User: The target is a thioredoxin domain-containing protein from Ignicoccus: MITSYEEFEEKIKEGVSVVVFTAEWVPASKRLVEKLVEYLENFKVKVIEVDVAMAPRVMSEERVFIIPTVKVYLNGKVVITQEDTTGNVAVDAEHLRRALKEVMKRKGVPLR

The starting antibody Fv, with heavy (H:) and light (L:) chains each numbered sequentially, is: VH: EVKLEESGGGLVQPGGSMKLSCAASGFTFSRRRMDWVRQSPEKGLEWVAEITKESRDYATNYAESVKGRFTISRDDSRSVVYLQMNNLKPEDTGIYYCTGGSFEYWGQGTTLTVSS VL: DIVLTQSPASLAVSLGQRATISCRASESVSSSLLNFMNWFQQKAGQPPKFLIYAVSYLESGVPARFSGSGSGTDFSLIIHPVEEDDTAVYFCQQYKKLPTTFGGGTKLEIK

The two are predicted to dock like this:
Amino acid sequence: MITSYEEFEEKIKEGVSVVVFTAEWVPASKRLVEKLVEYLENFKVKVIEVDVAMAPRVMSEERVFIIPTVKVYLNGKVVITQEDTTGNVAVDAEHLRRALKEVMKRKGVPLR
Amino acid sequence: EVKLEESGGGLVQPGGSMKLSCAASGFTFSRRRMDWVRQSPEKGLEWVAEITKESRDYATNYAESVKGRFTISRDDSRSVVYLQMNNLKPEDTGIYYCTGGSFEYWGQGTTLTVSS
Amino acid sequence: DIVLTQSPASLAVSLGQRATISCRASESVSSSLLNFMNWFQQKAGQPPKFLIYAVSYLESGVPARFSGSGSGTDFSLIIHPVEEDDTAVYFCQQYKKLPTTFGGGTKLEIK
């Protein structure tokens, strides 16, 4: 479980990281992590959960104000932010998957 | 052990300029947001400026009271953040703190006095 | 800008008793049941020290006699039991909106 910003930065510094900001009192945010692991299992990406109660400094530094928020990092630099989730985790995960494919195609980054 | 050390404060006349420096050590400086916060008896703690990090394209933001007069910058190779202050006013008087990592780390402060 | 109003401006509390410090925001600093309010302690001649983040989470090394609560616009810092080392000025800080803003401070003295 990530608890410091230093730990977070180390985890996202290389490759494609799909980070889900979650909270125990927003159960759909926890289920979105599971759904993204499932929907992205064939991609060369890391799905990373940041529970904001456990890592509030990451939430503050990354300016996360809505739970869930999904941020995609490419070599430590944020390239996608999804804050407008529907609460339907299958729909939300599919939207993220499509955005991920489109953005990485434009950047020339393979996902397999 | 994290350390932030401000320098560059002093006495300056209204309309003058001053540049503050803040040397950082003990954390990965290039990956953390840096801020300047000032403190005075009249206004208490007042956020002045921020500069983000490489992953956020080094974006800057300023308090309205200093916008256009102050410039925050950073040199990641030297682990230093700067505050260039121009057209100084008496209301800019205070202790200037360098702070990092979303206010996790604070320096001891450097005093700026803007007076005739 | 979100204005934070702390009360009281100062208080004196007997050793071992309870101190309660209030912070009211001019608009909600909550979203999705998250509260974007921190507390800082500043002892004389020192910079502010991070005390509580996100309303109720203690910074590492902060004694359990410090606690925080609240949501929306109304927040409290509670110190119980008060010890001599707690003499300081306490500030609330909101970080929901830029510019981040601080309360005017509450001075705590031990009788």

Reply: Every structure and outcome here reflects how a prediction model sees the interface, and none is a laboratory measurement.

User: What does L:L33Q do in the first round?

Reply: L:Leu33, in CDR-L1, rests against target Trp25. The mutation is predicted to be tolerated, with no real change, so the starting design remains the reference, the best so far. Glutamine lies against the same ring, suggesting that this contact does not require leucine.

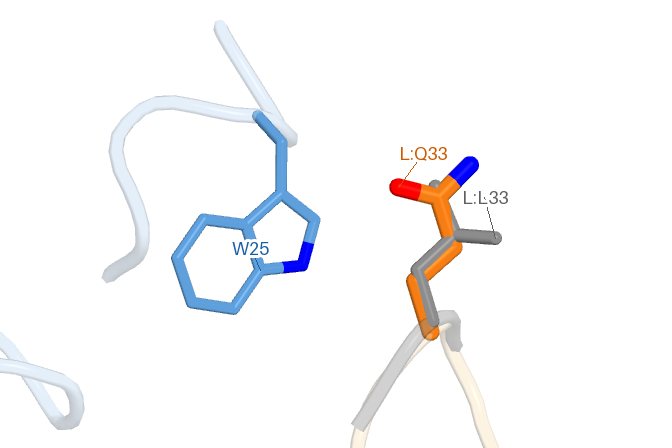
L:L33Q beside target Trp25, with the old side chain gray, the new one orange and target residues blue. The close-ups each come from a single predicted structure, whose polar contacts are dashed; the discussion ignores those that don't recur across predictions.

User: What about L:F36E?

Reply: L:Phe36, also in CDR-L1, sits against target Phe65. Glutamate is predicted to be severely damaging and is dropped. No reliable complex emerges, plausibly because a charge is poorly suited to covering a nonpolar ring.

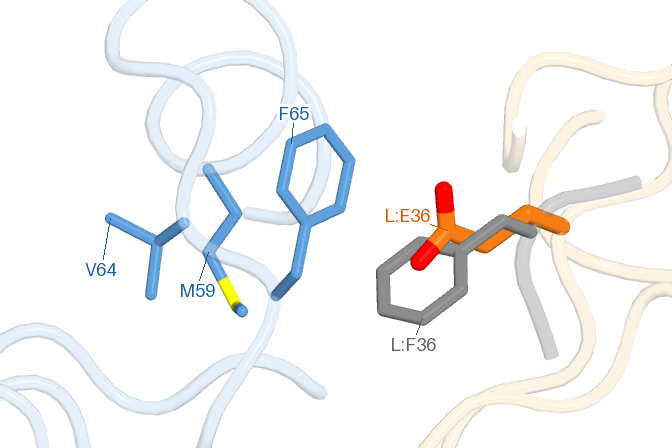
L:F36E with target Met59, Val64 and Phe65.

User: How does H:R32S + L:S32G fare?

Reply: H:Arg32, in CDR-H1, touches target Tyr5 and forms a salt bridge with target Glu61, while the L:Ser32 backbone hydrogen-bonds to target Trp25. The pair is predicted to be highly damaging, and the reference stands. The binder cannot be placed with confidence. Losing the salt bridge may matter, but this round cannot separate the mutations.

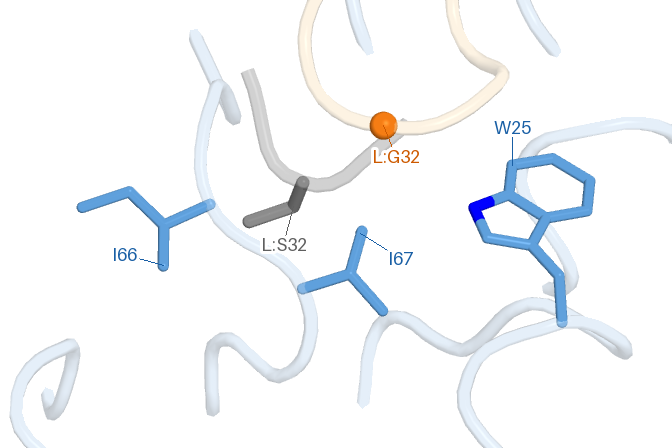
L:S32G with target Trp25, Ile66 and Ile67.

User: And H:E50Y + L:K96Y?

Reply: H:Glu50, in CDR-H2, pairs with the charge of target Arg63, and L:Lys96, in CDR-L3, grazes target Phe65. Together the tyrosines are predicted to be severely damaging, so neither is kept. There is no dependable structure to inspect. Removing the arginine's acidic partner is one possible cause, and added bulk at either position is another.

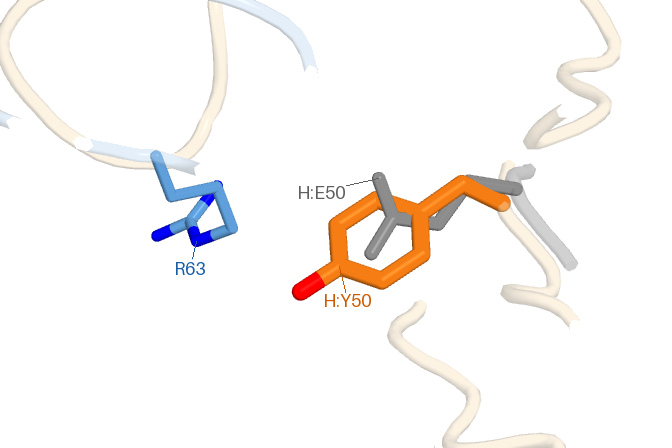
H:E50Y with target Arg63.

User: What happens with H:R32F alone?

Reply: This replaces the arginine that meets target Tyr5 and Glu61. It is predicted to be strongly damaging and is discarded, with no trustworthy binding arrangement found. An aromatic ring apparently cannot substitute for a long, positive side chain beside that glutamate.

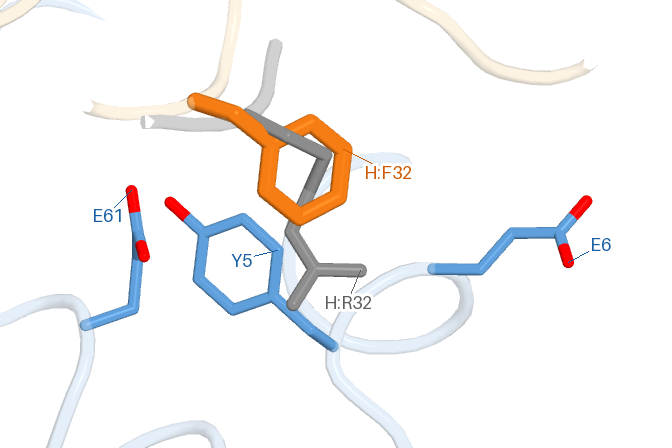
H:R32F with target Tyr5, Glu6 and Glu61.

User: How about L:L33M?

Reply: The leucine against target Trp25 now becomes methionine, which is predicted to be tolerated and leaves the reference unchanged. Methionine keeps the contact, and neighboring L:Leu34 reaches target Val52 without evident benefit. Leucine, glutamine and methionine seem interchangeable here.

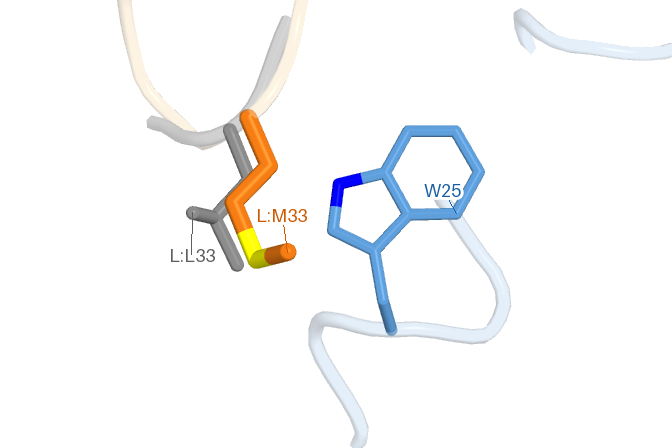
L:L33M with target Trp25.

User: What does L:Y53H do?

Reply: L:Tyr53 is a framework residue lying against target Pro56. Histidine is predicted to be advantageous, and this design becomes the reference. It still touches the proline and adds a hydrogen bond to its backbone, while the H:Gly101 backbone gains one to target Arg57. The smaller polar ring may allow a closer fit in this setting.

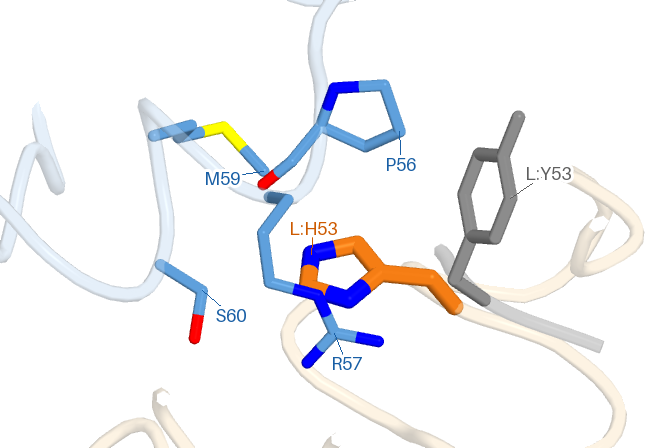
L:Y53H with target Pro56, Arg57, Met59 and Ser60.

User: And H:R56Y?

Reply: In the current reference, H:Arg56 of CDR-H2 makes a salt bridge with target Glu62. The swap is predicted to be advantageous and is carried forward. Tyrosine hydrogen-bonds to target Glu62 and Lys71 and nestles against target Glu62 and Val78. It probably suits this mixed patch because its hydroxyl can partner either charge while its ring covers nonpolar surface.

CDR-H1 also adjusts. H:Arg31 and H:Arg33 gain hydrogen bonds to target Tyr5 and Glu61 respectively, and some close approaches between positive charges disappear, although H:Arg32 loses a salt bridge with target Glu6.

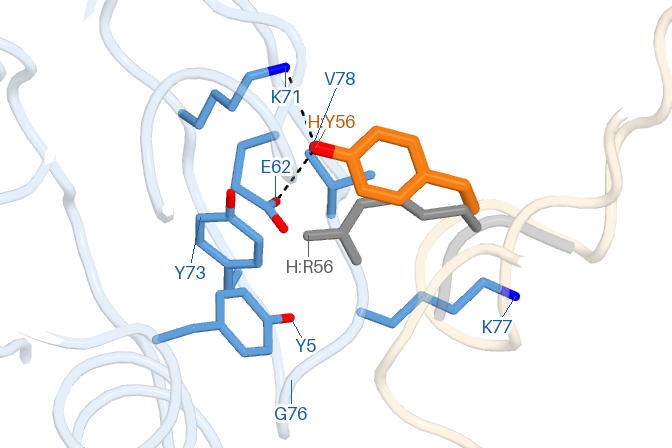
H:R56Y with target residues including Glu62, Lys71 and Val78.

User: What comes of H:R31K + H:S55A?

Reply: H:Arg31 lies against target Glu9, pairing with its charge, and hydrogen-bonds through its backbone to target Tyr5. H:Ser55 shares a backbone-to-backbone hydrogen bond with target Val78. The combination is predicted to be advantageous, so both mutations enter the reference. Lysine and alanine preserve the same contacts, which leaves the gain unexplained, and neither can be credited alone.

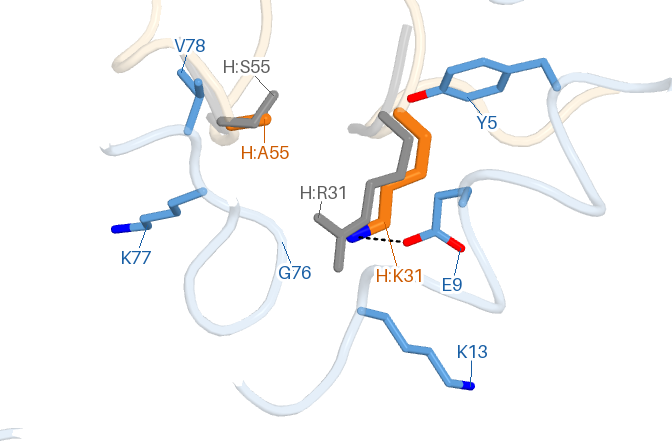
H:R31K + H:S55A with target residues including Tyr5, Glu9 and Val78.

User: How does L:S31G turn out?

Reply: L:Ser31, in CDR-L1, hydrogen-bonds to the backbone of target Phe65. Glycine is predicted to be damaging and is not adopted. It only brushes that residue, although L:Ser32 gains contact with target Ile66. The serine hydroxyl likely helps anchor the loop.

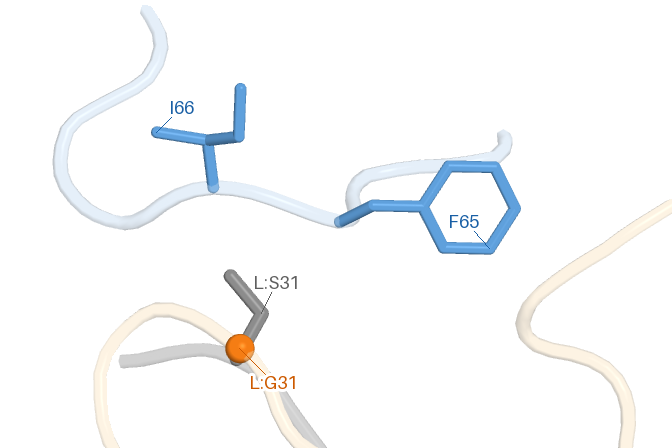
L:S31G with target Phe65 and Ile66.

User: And L:L33G?

Reply: This removes the leucine side chain from beside target Trp25. The mutation is predicted to be advantageous and joins the reference. Glycine hardly reaches the tryptophan, but L:Ser32 now meets target Ile66. Since the longer side chains all behave alike, the benefit may come from backbone freedom that lets the loop settle. The new contact is not enough by itself, as it also appears with L:S31G.

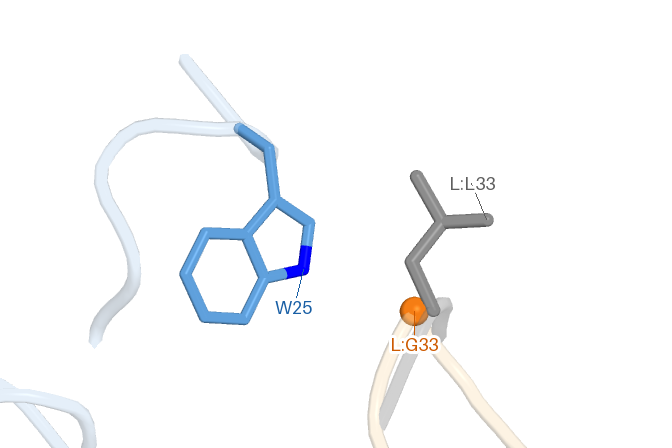
L:L33G with target Trp25.

User: What about H:R33G?

Reply: H:Arg33, in CDR-H1, hydrogen-bonds to target Glu61 through both its backbone and its side chain. It also lies along that residue and target Arg63, despite the latter's matching charge. Its removal is predicted to be damaging, so the arginine stays. Glycine retains only the backbone bond, suggesting that the side chain's contacts outweigh any repulsion.

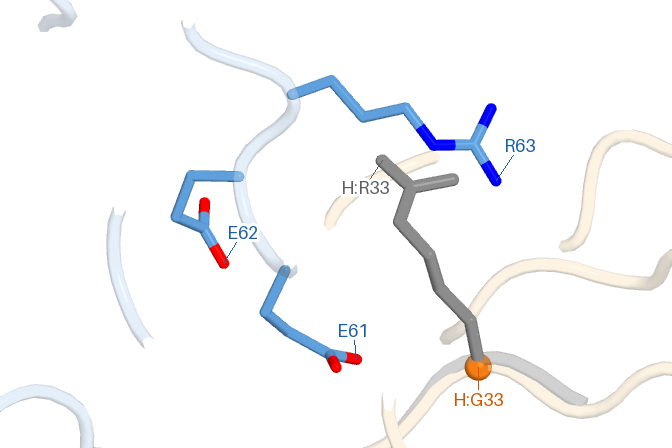
H:R33G with target Glu61, Glu62 and Arg63.

User: What is the prediction for H:R32L + L:S32G?

Reply: H:Arg32 still touches target Tyr5 and pairs with target Glu61. L:Ser32 now contacts target Ile66 and Ile67, with hydrogen bonds to target Trp25 and the target Ile67 backbone. This pair is predicted to be severely damaging, and the reference holds.

Leucine scarcely reaches the arginine's partners, and glycine keeps only its backbone bond to the tryptophan. H:Phe27 gains contact with target Glu6, but L:Ser31, L:Leu34 and L:Glu59 lose interactions with target Phe65, Val52 and Arg57 respectively. Given H:R32F, losing the arginine is a likely contributor, while the effect of L:S32G alone is unknown.

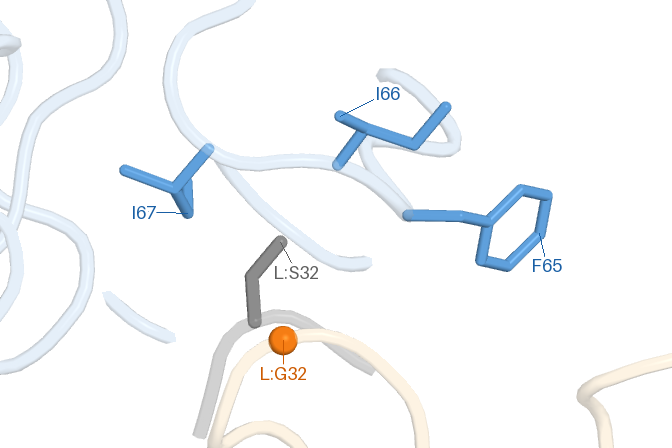
L:S32G with target Phe65, Ile66 and Ile67.

User: What does the reversion L:H53Y do?

Reply: At this stage L:His53 rests against target Pro56 and Arg57, without its earlier hydrogen bond. Restoring tyrosine is predicted to be tolerated, making little difference, and the reference keeps histidine. Tyrosine touches the same residues, so histidine's earlier advantage seems to depend on the surrounding design.

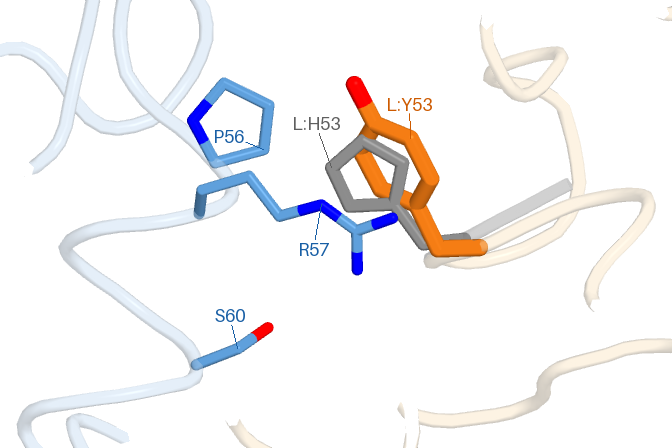
L:H53Y with target Pro56, Arg57 and Ser60.

User: And L:K96F?

Reply: L:Lys96 makes only glancing contact with target Phe65. Phenylalanine is predicted to be tolerated, with no net gain, so lysine remains. The new ring does settle against target Phe65, but H:Ser102 loses its hydrogen bond to target Glu61 and L:His53 loses contact with target Arg57. These effects may cancel.

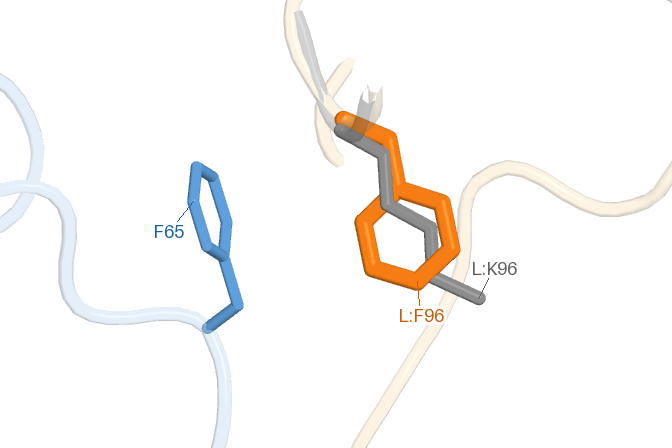
L:K96F with target Phe65.

User: Which design is best overall?

Reply: It carries H:R31K + H:S55A + H:R56Y + L:L33G + L:Y53H. Together these are predicted to be strongly advantageous over the start, with a confidently modelled interface.

Its sequence is: VH: EVKLEESGGGLVQPGGSMKLSCAASGFTFSKRRMDWVRQSPEKGLEWVAEITKEAYDYATNYAESVKGRFTISRDDSRSVVYLQMNNLKPEDTGIYYCTGGSFEYWGQGTTLTVSS VL: DIVLTQSPASLAVSLGQRATISCRASESVSSSGLNFMNWFQQKAGQPPKFLIHAVSYLESGVPARFSGSGSGTDFSLIIHPVEEDDTAVYFCQQYKKLPTTFGGGTKLEIK

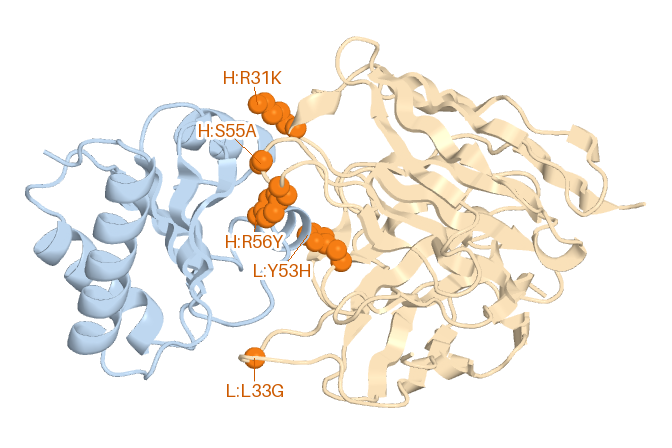
The whole final complex, with the target pale blue, the binder pale orange and side chains that differ from the start as orange spheres.

User: What does this target want from a binder?

Reply: The predictions favor matched charges across much of the site. Positive H:Lys31, H:Arg32 and H:Lys53 face the target's Glu9, Glu61 and Glu62. Acidic H:Glu50 and H:Glu54 meet target Arg63 and Lys77, while H:Glu104 and L:Glu59 share target Arg57. Where target Glu62, Lys71 and Val78 come together, neutral H:Tyr56 is preferred to arginine, and long H:Arg33 is preferred to glycine even beside a like charge.

On the light chain, they favor nonpolar cover, with aromatic L:Phe36 and L:Tyr95 against target Phe65, and L:Leu34 among target Trp25, Val52, Met59 and Ile67. The small hydroxyl side chains of L:Ser31 and L:Ser32 bond to the target backbone, with flexible L:Gly33 alongside. In the final setting, histidine or tyrosine serves at L:53.

The predictions argue against replacing H:Arg32, putting an acid at L:36, trimming H:Arg33 or L:Ser31 to glycine, or introducing tyrosines at H:50 and L:96 together.